Substitutions in a minibinder against a DUF3010 family protein

The target is a DUF3010 family protein from the Telluria group.

Target sequence: MKVCGVDISGSEARLVVVEGGADGVIVCELETKRISLKDDEINEQVRSFYQVILALVRENKIDRIAIKKRMKAGGFASGPVSFKIEGLFQMVDEADVVLIAPTTISAFEKKNGQDTPVGLNKYQLDAYRTARVALLKG

Starting binder sequence: QRLKQRLLEILDEIERIFIRLIRYFFVPDPDGDPDDPDNPDGRPGNPNNPAERAAQRRSAGLSPETKRLLFRSFNATARLKDAVAAQ

Backbone model:
Amino acid sequence: MKVCGVDISGSEARLVVVEGGADGVIVCELETKRISLKDDEINEQVRSFYQVILALVRENKIDRIAIKKRMKAGGFASGPVSFKIEGLFQMVDEADVVLIAPTTISAFEKKNGQDTPVGLNKYQLDAYRTARVALLKG
Amino acid sequence: QRLKQRLLEILDEIERIFIRLIRYFFVPDPDGDPDDPDNPDGRPGNPNNPAERAAQRRSAGLSPETKRLLFRSFNATARLKDAVAAQ
């Protein structure tokens, strides 16, 4: 089972692909680690963003997409473009798409410990934490 | 059985070509660490990013009709590959 963790920040989706191994979570090789939607008012850019997601899903044989859930309201709310990007990931029907609350991640890590794989870019760490929870909780 | 496996191999090759084309036209190079001191202008979303501008020039070289055909061809190849595998 391969899980793609997705961390959406501003107009950018940050990605990690993980799978289970004998000794825990394996971070898979991934050519495209982040994708930006530069102008969400240009239909062709919205379409190409979606097609890049599909290409990534096919190339990496992703079974599940796990998206870190974000606040919609209040002082820490994410911007509207980020939720358009979330919707584009949710349109994928070739993989099981789930939203993972940050409190779910924190509770899991309190019980099972934290893990920081060697070789991940710093901007991928939250995507990794999300993917790990989605892979190990089932 | 032997014909099915040969067809799947050919379709897989064609699918990989379309995936490479989609990355070439629509994904900026390089995809680096934003904390990398050797890539301060290469961050996604930076309007002065040379990789962002290069990707924009590549995709702008395709007509809207060509982009639609590329996406449709990619999706059709993926569907055909899945259909053959299911037989």
């Amino acid at each position: 089972m391969k899980v793609c963790g997705v961390d959406i920040s501003g107009s950018e989706a940050r990605l990690v692909v993980v799978e289970g191994g004998a000794d825990g979570v394996i971070v898979c090789e991934l050519e495209t680690k982040r994708i930006s939607l530069k102008d969400d008012e240009i239909n062709e850019q919205v379409r190409s963003f979606y097609q890049v997601i599909l290409a990534l899903v096919r190339e990496n044989k992703i079974d599940r997409i796990a998206i870190k859930k974000r606040m919609k309201a209040g002082g820490f709310a994410s911007g509207p473009v980020s939720f358009k990007i979330e919707g584009l990931f949710q349109m994928v029907d070739e993989a099981d798409v789930v939203l993972i609350a940050p409190t779910t991640i924190s509770a899991f890590e309190k019980k099972n410990g934290q893990d920081t794989p060697v070789g991940l870019n710093k901007y991928q760490l939250d995507a990794y934490r999300t993917a790990r929870v989605a892979l190990l909780k089932g | 059985q032997r014909l099915k496996q040969r067809l799947l191999e050919i379709l897989d090759e064609i699918e990989r070509i379309f995936i490479r084309l989609i990355r070439y036209f629509f994904v900026p190079d390089p995809d680096g660490d934003p904390d990398d001191p050797d890539n301060p202008d290469g961050r996604p979303g930076n309007p002065n990013n040379p990789a962002e501008r290069a990707a924009q020039r590549r995709s702008a070289g395709l007509s809207p009709e060509t982009k639609r055909l590329l996406f449709r061809s990619f999706n059709a190849t993926a569907r055909l590959k899945d259909a053959v595998a299911a037989q």

All structures and outcomes here come from computation rather than experiment.

1. Q: Do Pro30 to Val, Gly42 to Ala and Pro44 to Leu make the starting design a better binder? A: Yes, they are predicted to. All three lie in the binder's long loop. Val30 and Ala42 gain backbone hydrogen bonds to target Arg34. Pro44 rests on target Glu12 and Arg34, while the longer Leu44 also reaches Ile35 and Ser36. Binder Asp35 gains a salt bridge to target Arg14. The loop probably fits these strands better, and all three substitutions carry forward as a group.

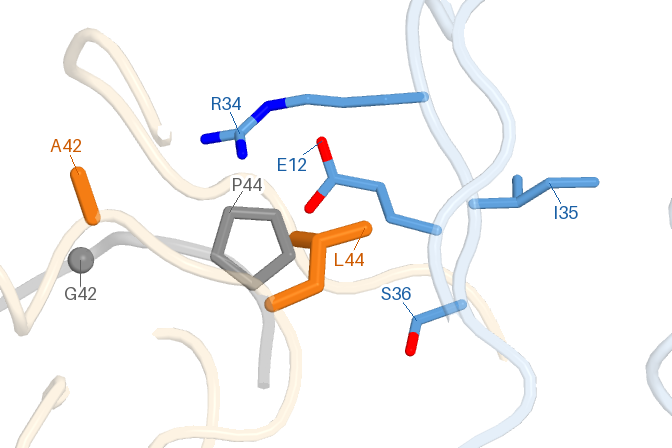
Pro44 to Leu and Gly42 to Ala near target Glu12, Arg34, Ile35 and Ser36, with old side chains gray, new ones orange and target residues blue. In every panel, a dashed line is a polar contact in that particular model; only those that persist from model to model count as bonds in the text.

2. Q: Claim: the candidate with Glu15 to Arg and Ala78 to Glu beats the best design so far. Agree or disagree? A: Disagree; predicted binding is far worse, with no reliable pose. Glu15 in helix 1 and Ala78 in helix 3 both lie against target Arg58, Glu15 forming a salt bridge. Arginine may turn that attraction into repulsion, and Glu78 may crowd the site.

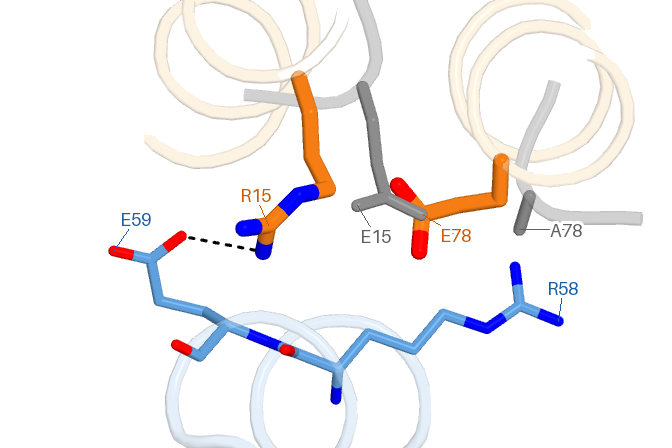
Glu15 to Arg and Ala78 to Glu beside target Arg58 and Glu59.

3. Q: Predict the direction in which Glu15 to Tyr and Asp82 to Ser shift affinity. A: Downward; predicted affinity drops. Tyr15 still leans on target Arg58, but both original acids' salt bridges to it disappear. Binder Asn75 gains a hydrogen bond to that arginine, apparently a poor replacement for charge pairing.

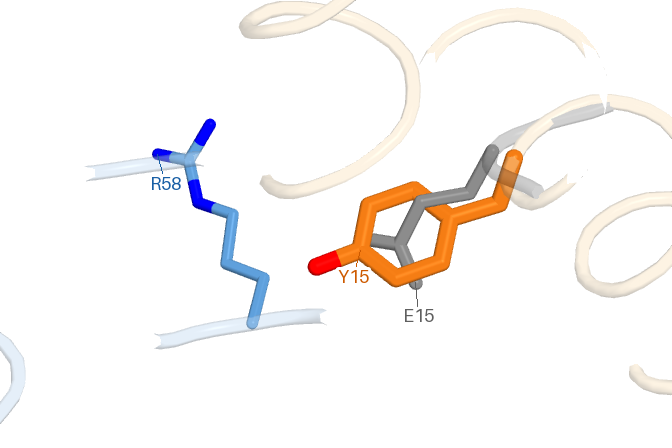
Glu15 to Tyr beside target Arg58.

4. Q: Does Val27 to Tyr make a better binder? A: No, a far worse one in the prediction. Val27, just after helix 1, makes a hydrophobic contact with target Val52. Tyrosine instead meets target Ser36 and Lys38, and the binder shifts, separating its Glu15 from target Arg58 and its Ile19 from target Ala55. The ring is probably too large for valine's place.

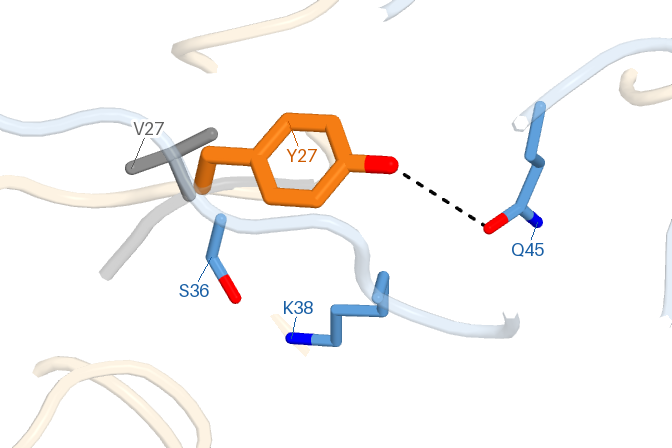
Val27 to Tyr near target Ser36, Lys38 and Gln45, with the old binder overlaid on the new pose.

5. Q: Claim: Glu15 to Gln with Pro64 to His improves on the best design so far. Agree or disagree? A: Disagree; modelled binding is much weaker, and the pose is uncertain. Glutamine has glutamate's size but lacks the charge to pair with target Arg58. Pro64, in helix 3, only grazes target Glu44. The missing charge is a plausible cause, though His64 may contribute.

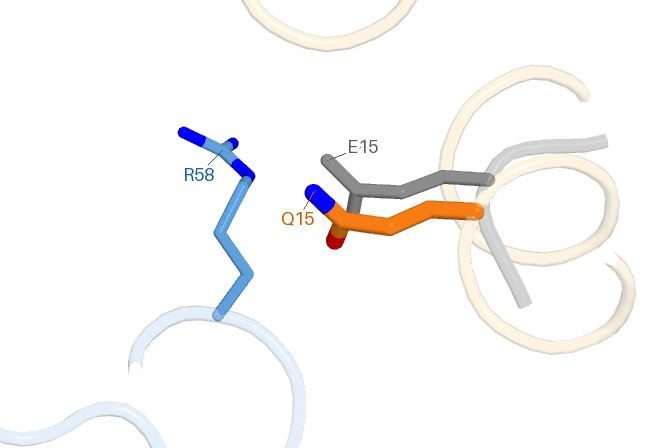
Glu15 to Gln beside target Arg58, overlaid on the earlier pose.

6. Q: Which way do Arg23 to Gln, Gly32 to Arg and Asp82 to Tyr move affinity? A: Sharply downward, by prediction, with no dependable pose. Arg23 in helix 1 bridges target Glu31 and Glu59, and Asp82 pairs with target Arg58; neutral replacements cannot form these salt bridges. Arginine might also distort the loop where Gly32's backbone bonds to target Arg34.

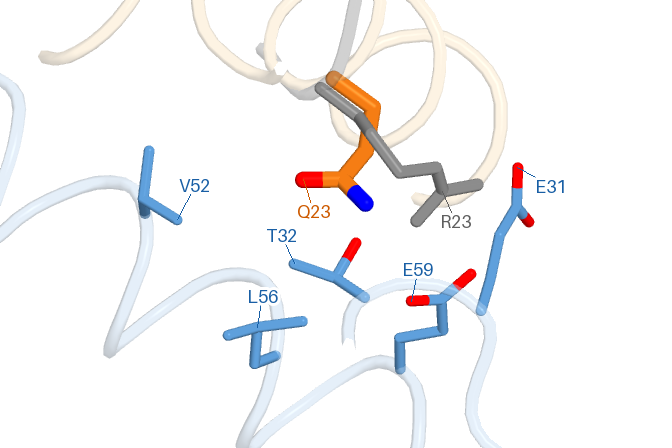
Arg23 to Gln near target Glu31, Thr32, Val52, Leu56 and Glu59, overlaid on the earlier pose.

7. Q: Does Asp82 to Glu make a better binder? A: No, it is predicted to be worse. The longer acid in helix 3 loses aspartate's salt bridge to target Arg58 yet stays near the like-charged target Glu94. Reach seems to matter here as well as charge.

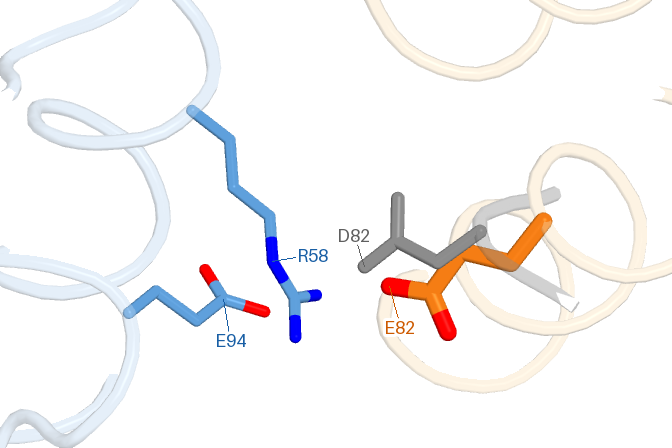
Asp82 to Glu with target Arg58 and Glu94.

8. Q: Claim: Ile22 to Pro, Phe71 to Val and Asp82 to Glu together beat the best design so far. Agree or disagree? A: Disagree; computed binding is far worse, with no trustworthy placement. Ile22 covers target Val52 and Ala55, and proline could disrupt helix 1. Valine offers less surface than Phe71, which spans target Arg47, Ser48 and Gln51 from helix 3. Glu82 is already unfavorable alone.

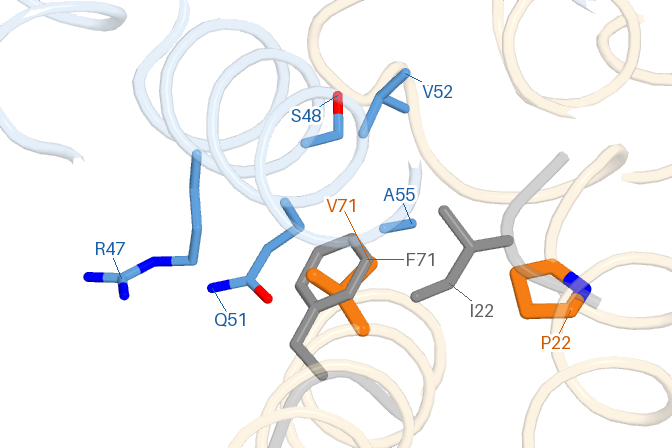
Phe71 to Val and Ile22 to Pro near target Arg47, Ser48, Gln51, Val52 and Ala55, overlaid on the earlier pose.

9. Q: Predict how Val30 to Gly, Leu44 to Ala and Glu52 to Ala shift affinity. A: Downward; affinity likely falls a long way. Gly30 loses the backbone bond to target Arg34. Ala44 touches only that arginine, giving up target Glu12, Ile35 and Ser36. In helix 2, Ala52 cannot keep the salt bridge to target Lys38. These losses may well add up.

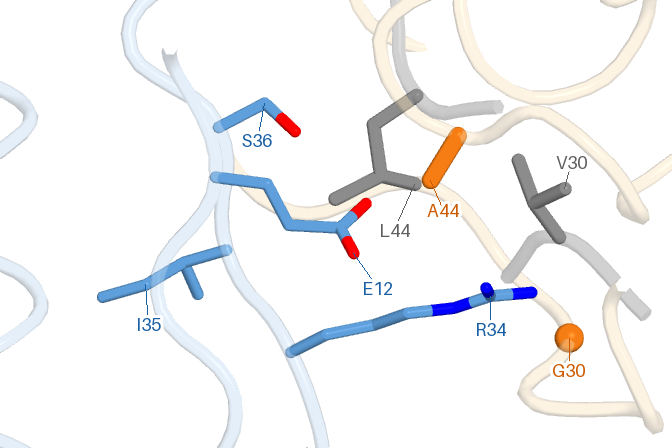
Leu44 to Ala and Val30 to Gly near target Glu12, Arg34, Ile35 and Ser36.

10. Q: Does Phe74 to Leu make a better binder? A: No, the model makes it far worse. From helix 3, phenylalanine covers target Leu54, Ala55 and Arg58, whereas leucine reaches only Ala55. Hydrophobicity alone seems insufficient without the ring's breadth.

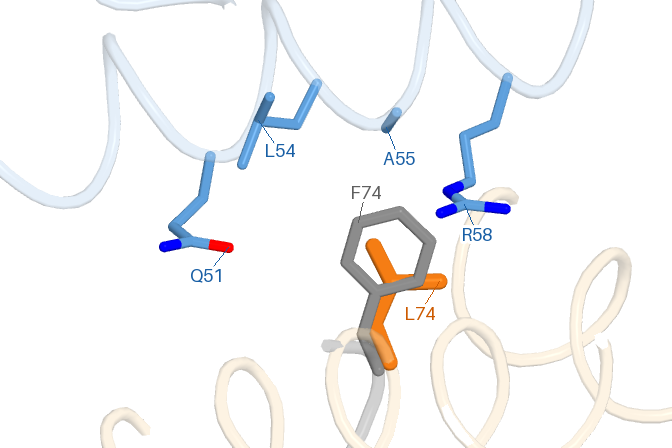
Phe74 to Leu near target Gln51, Leu54, Ala55 and Arg58.

11. Q: Claim: the Asp33 to Gln candidate beats the best design so far. Agree or disagree? A: Disagree; it is expected to bind worse. Asp33 merely brushes target Lys122 and Tyr123, and glutamine makes no lasting contact. However, binder Val30 and Gly32 lose their backbone bonds to target Arg34, suggesting that aspartate helps shape the loop.

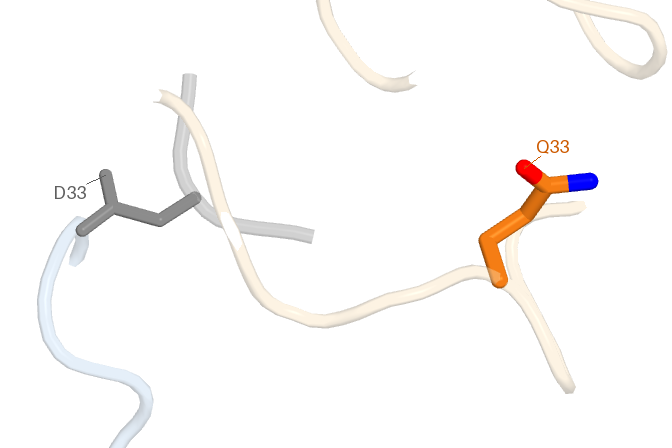
Asp33 to Gln, with the old binder overlaid on the new pose.

12. Q: In which direction do Asp33 to Asn and Phe71 to Trp shift affinity? A: Steeply downward, in the prediction. Asn33 loses aspartate's light contacts. The binder adopts a different pose, with Trp71 leaving phenylalanine's site around target Ser48 and Gln51 for target Glu31, Thr32, Ala55, Leu56 and Glu59. The larger ring may not fit the original site, though Asn33 could also unsettle the loop.

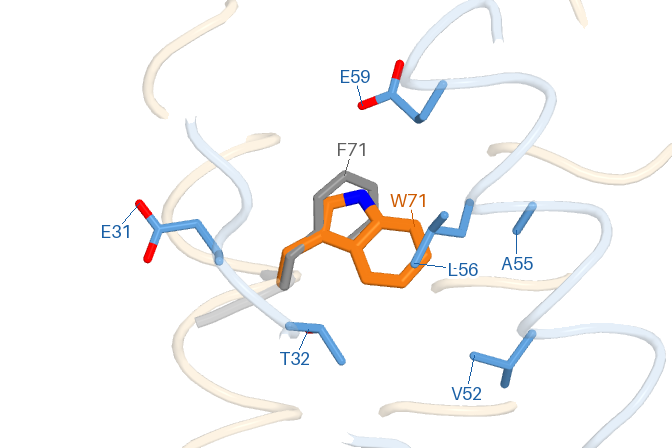
Phe71 to Trp near target Glu31, Thr32, Val52, Ala55, Leu56 and Glu59, with the old binder overlaid on the new pose.

13. Q: Do Phe18 to Leu and Arg72 to Ala make a better binder? A: Yes, according to the prediction, and both carry forward. Neither position, in helices 1 and 3 respectively, holds a steady target contact before or after. Binder Arg23 now lies against target Glu59, binder Arg43 bonds to target Ser9's backbone, and binder Val30 trades its hydrogen bond to target Arg34 for packing. Any benefit appears indirect.

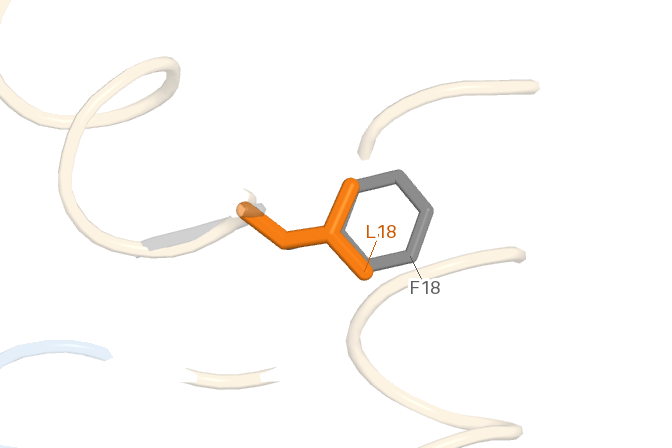
Phe18 to Leu, with no target residue close enough to show.

14. Q: Claim: the Phe71 to Glu candidate beats the best design so far. Agree or disagree? A: Disagree; predicted binding is weaker. Glutamate keeps contact with target Ser48 and Gln51 and adds a hydrogen bond to Ser48, but binder Ile22 loses target Ala55. The new bond may not repay the cost of replacing a broad ring with a partly buried charge.

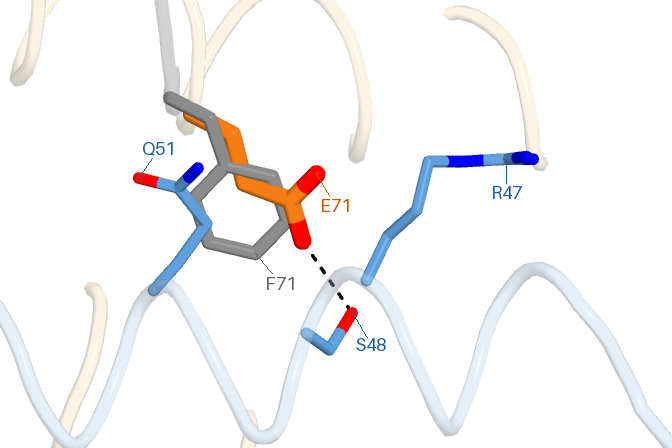
Phe71 to Glu near target Arg47, Ser48 and Gln51.

15. Q: Predict how Gly45 to Asn and Phe74 to Tyr shift affinity. A: Downward; affinity likely drops. In the loop, Gly45's backbone bonds to target Ser36, while Asn45 bonds to target Ser11, Ser36 and the Leu37 backbone. Tyr74 bonds to the backbone of target Ala55 and Glu59 but leaves Leu54. Binder Glu15 loses its salt bridge, and binder Ile22 loses target Val52 and Ala55. These losses seem to outweigh the added hydrogen bonds.

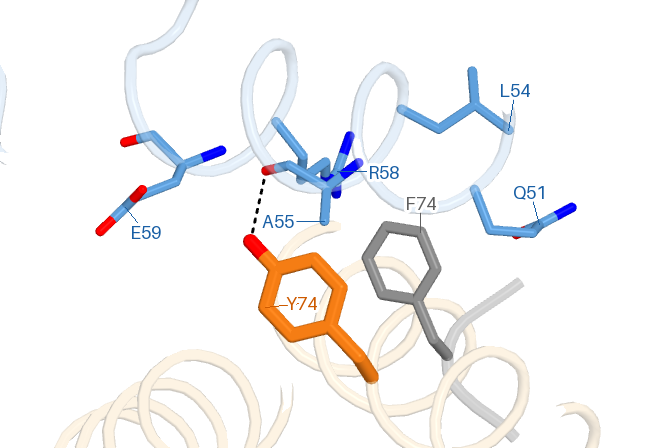
Phe74 to Tyr near target Gln51, Leu54, Ala55, Arg58 and Glu59.

16. Q: Does Ser59 to Asn make a better binder? A: Yes, it is predicted to, and it carries forward. Neither side chain at this helix 2 position steadily touches the target. Binder Arg23 gains a hydrogen bond to target Thr32 and binder Val30 regains its bond to target Arg34, while the contacts gained in candidate 13 disappear. This exchange does not clearly explain the improvement.

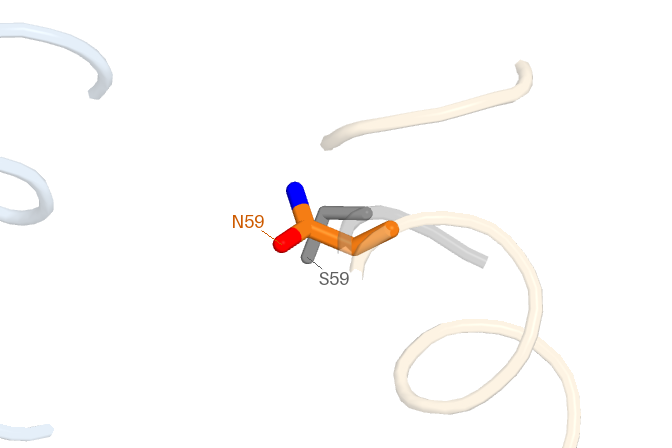
Ser59 to Asn, with no target residue close enough to show.

17. Q: Claim: Ile22 to Lys, Val27 to Met and Asp31 to Gln improve on the best design so far. Agree or disagree? A: Disagree; modelled binding is far worse, and no pose is convincing. Ile22 and Val27 both rest on target Val52, where lysine could bury a charge and methionine could crowd. Asp31, in the loop, only skims target Arg34. Their separate effects are unknown.

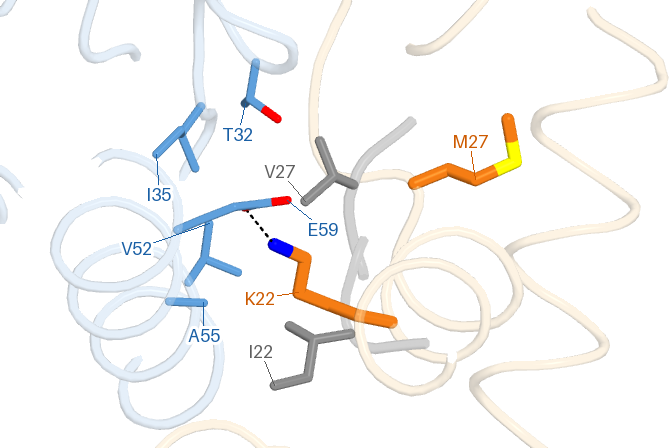
Ile22 to Lys and Val27 to Met near target Thr32, Ile35, Val52, Ala55 and Glu59.

18. Q: Which way do Ile19 to Pro, Gly45 to Ala and Phe71 to Leu move affinity? A: Far downward, by prediction, leaving the pose unresolved. Proline could break helix 1 where Ile19 meets target Ala55 and Glu59. Alanine may restrict the loop near target Lys38, and leucine removes the ring lying on target Ser48 and Gln51. Any of these could contribute.

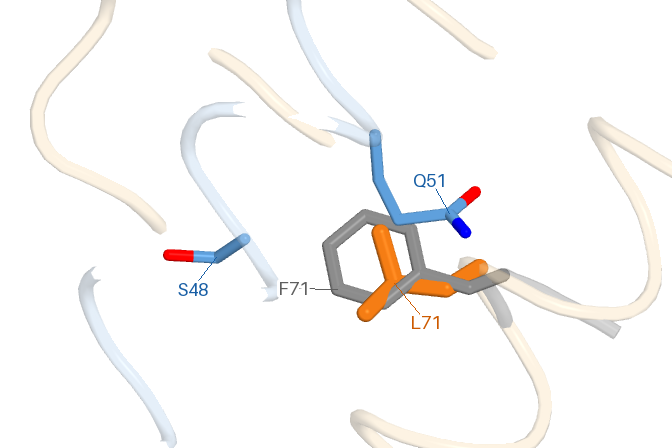
Phe71 to Leu near target Ser48 and Gln51, overlaid on the earlier pose.

The best design overall is candidate 16, which combines Phe18 to Leu, Pro30 to Val, Gly42 to Ala, Pro44 to Leu, Ser59 to Asn and Arg72 to Ala. It is predicted to bind far better than the starting design, with a confidently modelled interface.

Final binder sequence: QRLKQRLLEILDEIERILIRLIRYFFVPDVDGDPDDPDNPDARLGNPNNPAERAAQRRNAGLSPETKRLLFASFNATARLKDAVAAQ

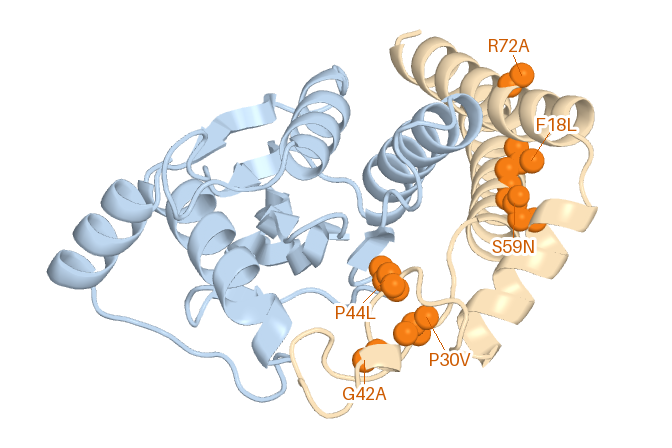
The final complex, with the target pale blue, the binder pale orange and side chains that differ from the start as orange spheres.

Against the target helix running through Ser48 to Glu59, the predictions favor closely fitted hydrophobic side chains: binder Ile19, Ile22, Phe26, Val27, Phe71 and Phe74. Around these they favor complementary charges, with binder Glu15 and Asp82 facing target Arg58, Arg23 facing target Glu31 and Glu59, Glu52 facing target Lys38, and Lys67 facing target Glu44. On the target's strands, they favor a binder loop that bonds its backbone to target Arg34, pairs Asp35 with target Arg14, spreads Leu44 across the surface and keeps Asp33.

The predictions disfavor a bulky ring at binder position 27, a smaller side chain at 74, and glutamate at 71 or 82. Candidates that remove salt bridges, put proline in helix 1 or gain hydrogen bonds at the expense of packing also fare worse, although combined substitutions often leave the individual cause uncertain.